Engineer: The target is oxidized purine nucleoside triphosphate hydrolase, a mammalian enzyme that clears damaged nucleotides.

Its sequence is: MGISRLYTLVLVLEPQRVLLGMKKRGFGVGRWNGFGGKVQEGETIEDGAKRELQEESGLTVDALHKVGQIVFEFAGDPELMDVHIFRTDSVRGTPVESDEMRPQWFQLDQIPFEDMWPDDRYWFPLLLQKKKFHGYFKFRGHNTILEHTLREVDTA

The starting minibinder, of 65 residues, is: MTEEEAEEKLKELFKKDPELYRRHLKQVYPDLYDKYKDDPEGFYKTKFWDDLSLFFRVEYFELLQ

Here is the predicted structure of the unmutated complex.
Amino acid sequence: MGISRLYTLVLVLEPQRVLLGMKKRGFGVGRWNGFGGKVQEGETIEDGAKRELQEESGLTVDALHKVGQIVFEFAGDPELMDVHIFRTDSVRGTPVESDEMRPQWFQLDQIPFEDMWPDDRYWFPLLLQKKKFHGYFKFRGHNTILEHTLREVDTA
Amino acid sequence: MTEEEAEEKLKELFKKDPELYRRHLKQVYPDLYDKYKDDPEGFYKTKFWDDLSLFFRVEYFELLQ
Repeated sequence: MGISRLYTLVLVLEPQRVLLGMKKRGFGVGRWNGFGGKVQEGETIEDGAKRELQEESGLTVDALHKVGQIVFEFAGDPELMDVHIFRTDSVRGTPVESDEMRPQWFQLDQIPFEDMWPDDRYWFPLLLQKKKFHGYFKFRGHNTILEHTLREVDTA
Repeated sequence: MTEEEAEEKLKELFKKDPELYRRHLKQVYPDLYDKYKDDPEGFYKTKFWDDLSLFFRVEYFELLQ
């Protein structure tokens, strides 16, 4: 059993499109993802989510809707990733590239799952239906899911 | 093994094999490569070390067993 570390993930989801970023560096480099990162000391999880969205995409937001929580384990590594997932459809600004991310809008039937983390195929359908969920995924390496659980919940 | 123990083993591995360090630095932090390719001790002090070490631990966990 390892130490759990808090992360955020924000999906800017409009009725017909979703904003993703190509991760330019760091853990997950080369994959499309939502915007997020580690929660810092002295900030709430939601404040961390807003901060990371601004830093990585230039967008600001008044309200985020908590939609899920997924715990990730990587085989052999003691640190668990406790990822808190948010949705919003009310951002201000135009997405701009940062050192971390290159933003791009995707039509909902053109989400690039082949170039995303493999767990996304499981929970994105729930996100797109505005469902709330809790999950757990255990990986071997960066590409193989060894086991997972995923369930709908009333409160994320 | 603890995260601290895994990180210590990783730093020892990079000391033994500097090309492994440089290759992974380039892969994970291409924009920081020129600054830190010959300065791993400086890189370990940055906030970016956490993600490089995690990337490597996930990719090569068997080497750290």

Where does it sit?

Analyst: On a patch of strands and loops. The target offers rings at F27, F74 and H142, positive charges at R5, R25 and K38, and negative charges at D77 and E79. The binder's fifth helix supplies most contacts. All structures and outcomes here are computed predictions, not measurements.

Engineer: Consider V58G in the binder. Does it raise, lower or preserve binding?

Analyst: It lowers predicted binding sharply. V58, on the fifth helix, nestles against target F27, F74, G141 and H142, while the glycine candidate has no reliable placement. Removing the side chain probably leaves that hollow unfilled.

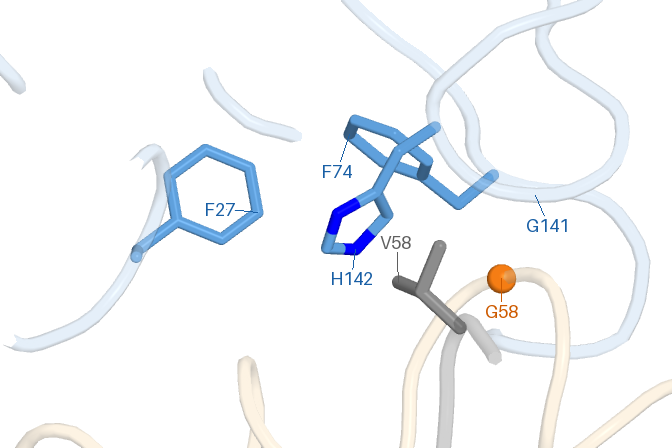
V58G is shown by target F27, F74, G141 and H142, with the old side chain gray, the new residue orange and the target's residues blue. These views use one predicted model apiece and draw its polar contacts as dashes; the description keeps to bonds found in a majority of the models.

Engineer: If we introduce F48Q and F55V, should we expect improvement?

Analyst: No, expect a steep decline. These fifth-helix rings rest on target R25 and H142, respectively, and the candidate finds no convincing fit. Lost packing may be responsible, but neither change can be singled out.

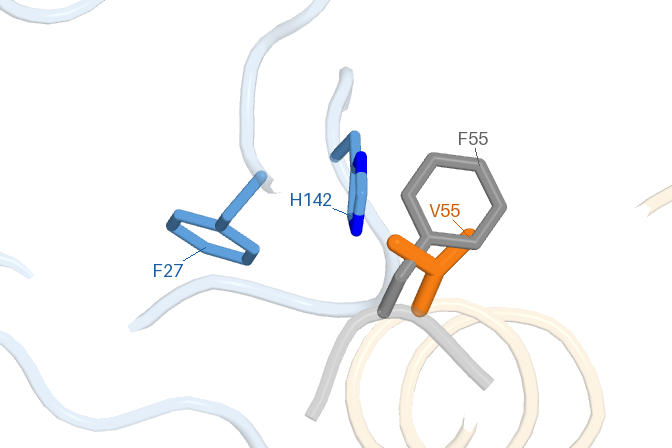
F55V is shown with target F27 and H142.

Engineer: Where does D50E land relative to the incumbent, our best design so far?

Analyst: Far below it in the predictions. Binder D50, on the same helix, forms a salt bridge with target R5. Glutamate keeps the charge yet gives no dependable pose, suggesting that side-chain length matters too.

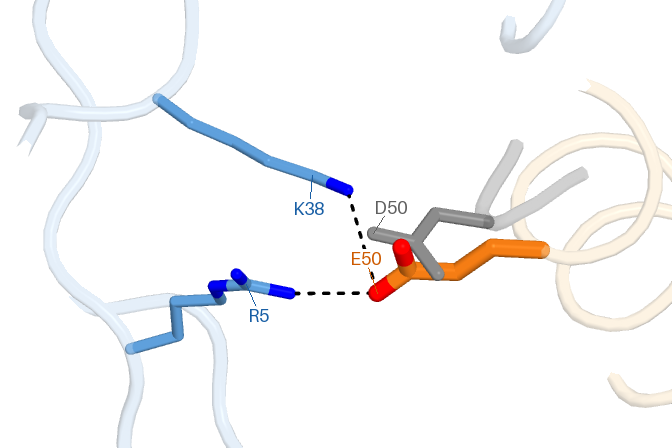
D50E is shown with target R5 and K38.

Engineer: Say we engineer in R57H. Gain, loss or no real change?

Analyst: A large predicted loss. R57 reaches from the fifth helix to pair with target D77 and E79. Histidine, shorter and mostly neutral, probably cannot replace those salt bridges, and the docking becomes uncertain.

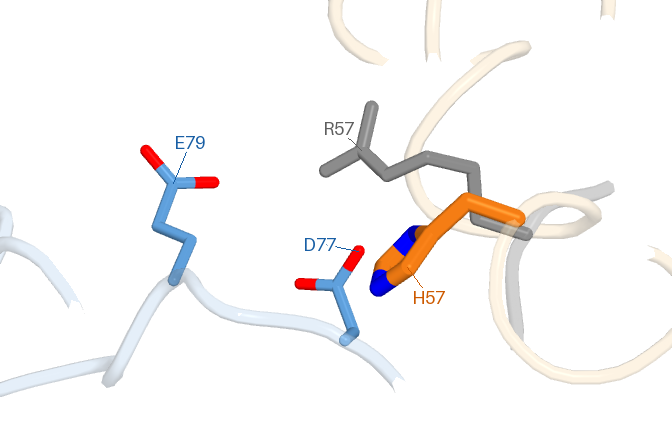
R57H is laid onto the earlier pose beside target D77 and E79.

Engineer: Consider D51N. Does binding rise, fall or hold?

Analyst: It is predicted to fall. Binder D51, also on that helix, lies against target G26 and F27, hydrogen-bonds to the F27 backbone and forms a salt bridge with K38. Asparagine only grazes G26 and F27. It is similar in size, so the missing charge is the likely cause.

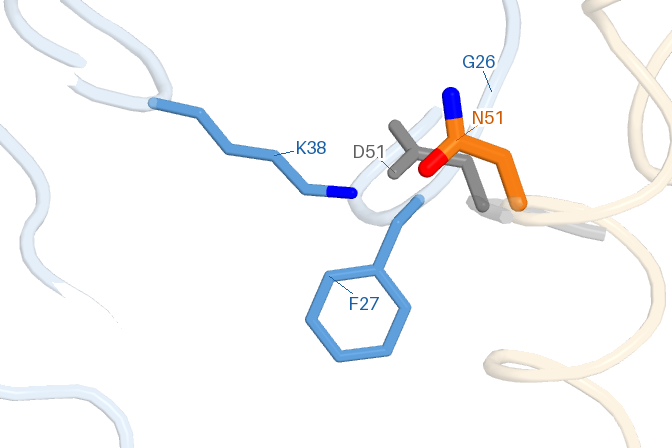
D51N is shown with target G26, F27 and K38.

Engineer: Should we expect F55K to improve the binder?

Analyst: No, expect a large decline. The ring that leans on target H142 is gone, and no trustworthy pose emerges. A long, positive side chain may be unwelcome there.

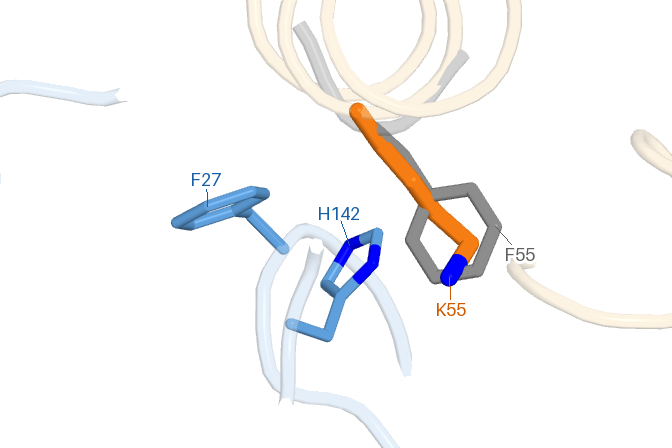
F55K is laid onto the earlier pose beside target F27 and H142.

Engineer: Where does D31E land against the incumbent?

Analyst: Far below it, as modelled. Both aspartate and glutamate at this third-helix position form a salt bridge with target R25, so the contacts don't explain the drop.

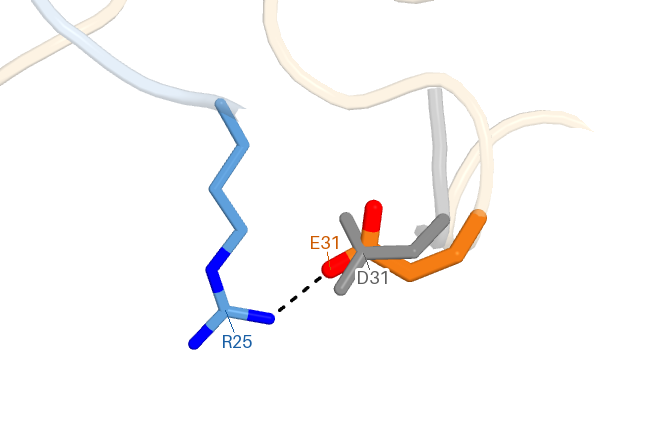
D31E is shown with target R25.

Engineer: Say we put in E3K. Gain, loss or neither?

Analyst: A predicted gain. E3, on the binder's first helix, holds a negative charge near target E79. Lysine turns that likely repulsion into a salt bridge, which apparently outweighs its own closeness to the target's positive R5. This candidate replaces the start as incumbent.

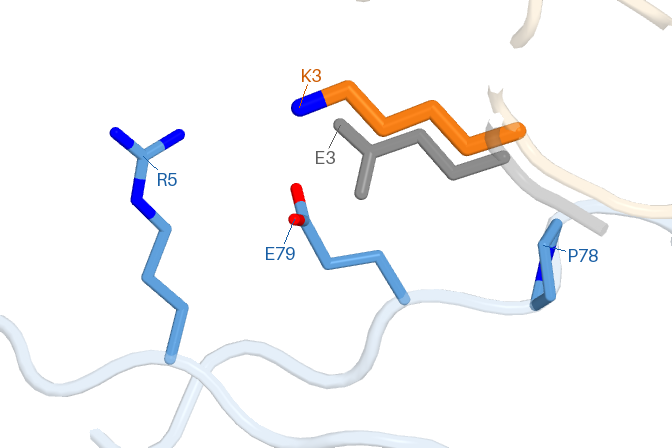
E3K is shown with target R5, P78 and E79.

Engineer: Consider adding R23K. Does that raise, lower or preserve binding?

Analyst: It raises predicted binding. Neither residue at this second-helix position keeps steady contact with the target, so the interface offers no explanation. The incumbent now carries E3K and R23K.

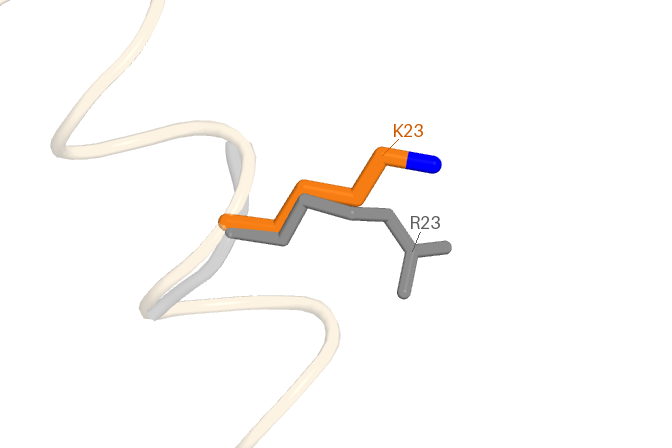
R23K is shown with no target residue near enough to draw.

Engineer: If we introduce T2V and D51L, should the binder improve?

Analyst: No, expect a severe decline. Binder T2, in a loop, only brushes target P78, whereas D51 engages F27 and K38. Neither replacement makes steady contact, and the binder docks differently. Losing the aspartate is a plausible cause given D51N, though this pair doesn't isolate it.

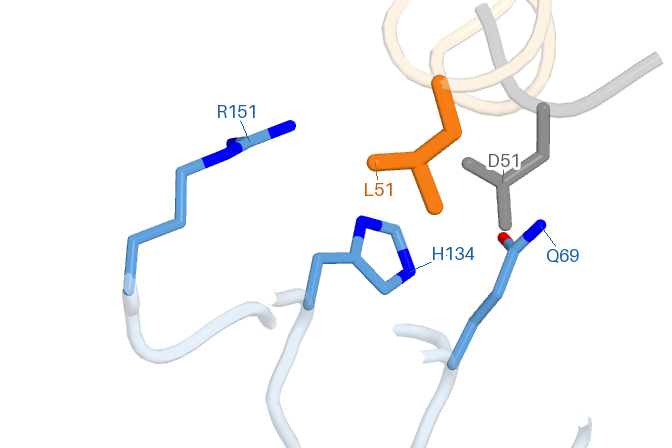
D51L is shown by target Q69, H134 and R151, with the old binder laid onto the new pose.

Engineer: Where does the P30W candidate land?

Analyst: Below the incumbent, by prediction. P30, on the third helix, lightly touches target K24 and R25. Tryptophan skims only K24, and binder D51 loses its packing against target G26. The added bulk may shift the binder.

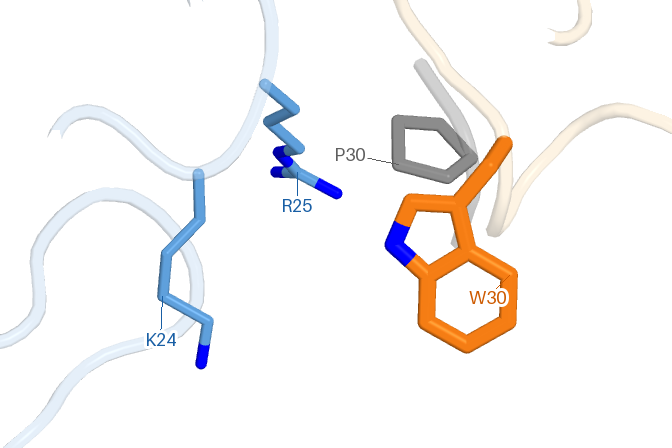
P30W is shown with target K24 and R25.

Engineer: Say we build in R57D. Gain, loss or no real change?

Analyst: A heavy predicted loss. Arginine lies against target D77 and pairs with both D77 and E79; aspartate leaves no credible pose. An acid probably repels those acids, which, alongside R57H, argues for a long, positive side chain.

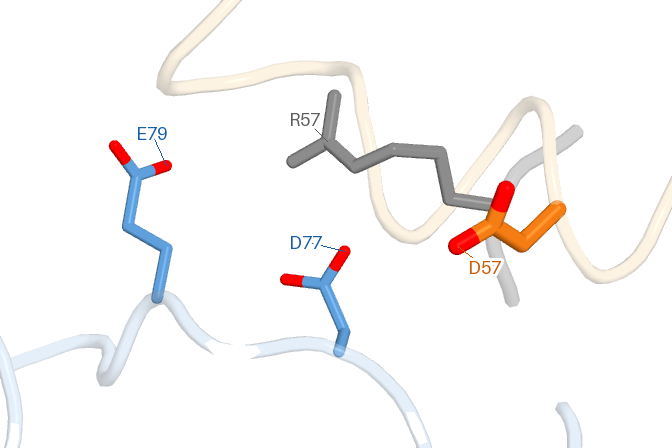
R57D is laid onto the earlier pose beside target D77 and E79.

Engineer: Consider Q27W. Is binding raised, lowered or preserved?

Analyst: Greatly lowered, in the prediction. Binder Q27, on the second helix, just grazes target V29, yet tryptophan leaves the placement uncertain. There may be too little room for a large ring.

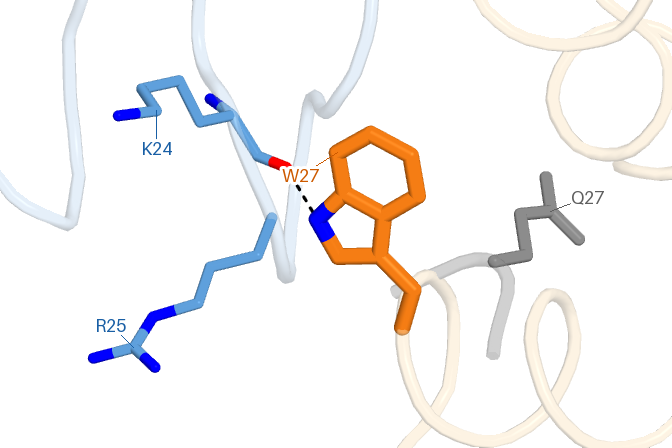
Q27W is shown with target K24 and R25.

Engineer: With Y29W and L54H together, should we expect improvement?

Analyst: No, expect a large drop. The binder's loop residue Y29 rests on target R25 and G26, and its fifth-helix L54 on F27. The candidate has no reliable fit. Extra bulk at 29, polarity at 54 or both could be responsible.

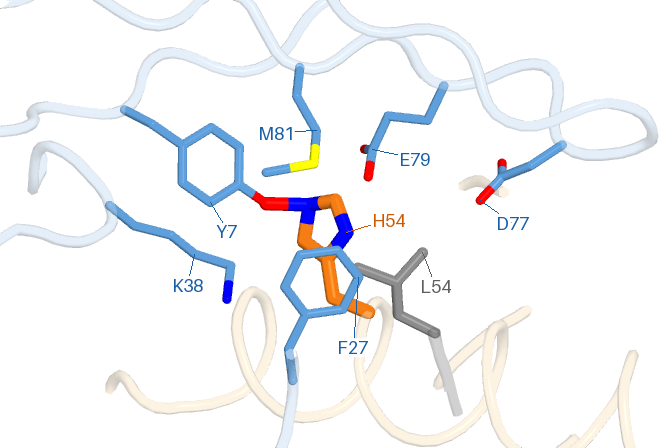
L54H is shown with target Y7, F27, K38, D77, E79 and M81.

Engineer: Where does Q27E with P30G land relative to the incumbent?

Analyst: Far below it, as computed. Glutamate keeps the light touch on target V29, but glycine loses proline's glancing contacts with K24 and R25. Binder F61 also leaves target R140, its partner in the incumbent. The new charge or a looser backbone might contribute, but their effects can't be separated.

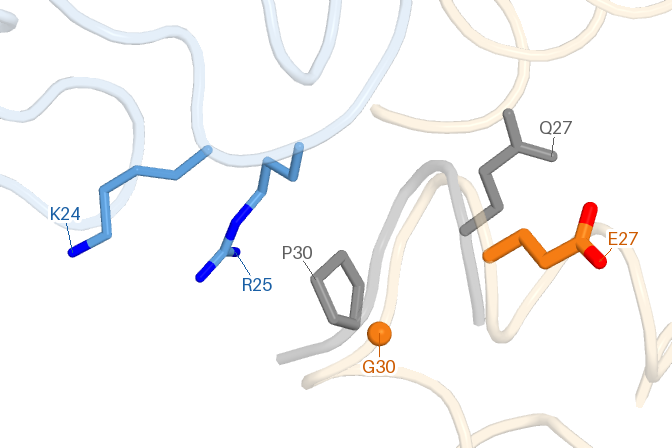
Q27E and P30G are shown with target K24 and R25.

Engineer: Say we engineer in F55S and F61P. Gain, loss or no real change?

Analyst: A predicted gain, and both are kept. Serine trades packing on target H142 for light contact with G26, F27 and H142. In the loop after the fifth helix, proline settles on target G76, whereas F61 lies on R140. Binder D51 loses its G26 packing and its hydrogen bond to the F27 backbone, so the contacts don't readily explain the gain. Proline may stiffen the loop, but neither change earns credit alone.

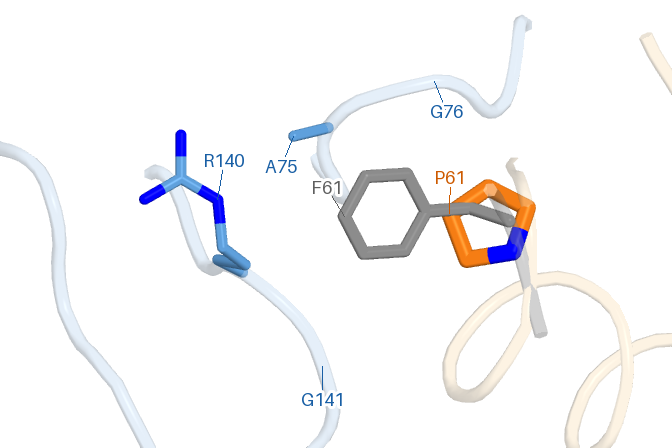
F61P is shown with target A75, G76, R140 and G141.

Engineer: Which design ranks best overall?

Analyst: The one carrying E3K, R23K, F55S and F61P. It ranks far above the start, with a confidently predicted interface.

Its sequence is: MTKEEAEEKLKELFKKDPELYRKHLKQVYPDLYDKYKDDPEGFYKTKFWDDLSLSFRVEYPELLQ

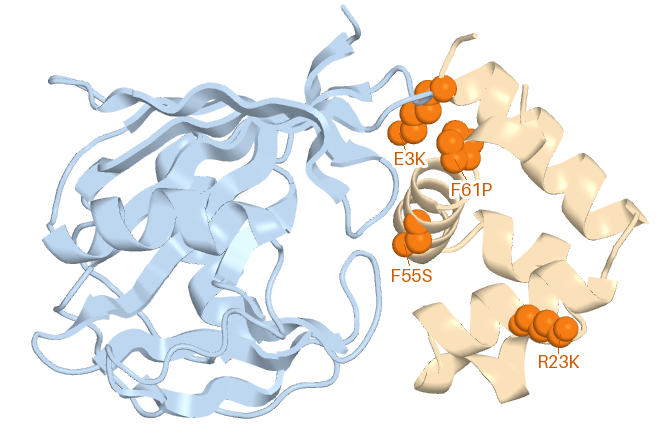
The final complex shows the target in pale blue, the binder in pale orange and the side chains that differ from the start as orange spheres.

Engineer: What does this target want from a binder?

Analyst: The predictions favor a nonpolar center, with binder L54 and V58 against target F27, and V58 also meeting F74, G141 and H142. Around it they favor complementary charges: short acids at binder 31, 50 and 51 for target R25, R5 and K38, arginine at 57 for D77 and E79, and lysine at 3 for E79.

The best design also keeps binder Y29 and F48 against target R25, a backbone hydrogen bond from binder V28 to target G26, and a hydrogen bond from binder E59 to target H142. In the binder, serine at 55 and proline at 61 are favored as a pair, and lysine at 23 helps without steady contact.

The predictions disfavor stripping the side chain from binder position 58, lengthening the acids at 31 or 50, losing the charge at 51 or 57, placing lysine at 55, and putting tryptophan at 27 or 30.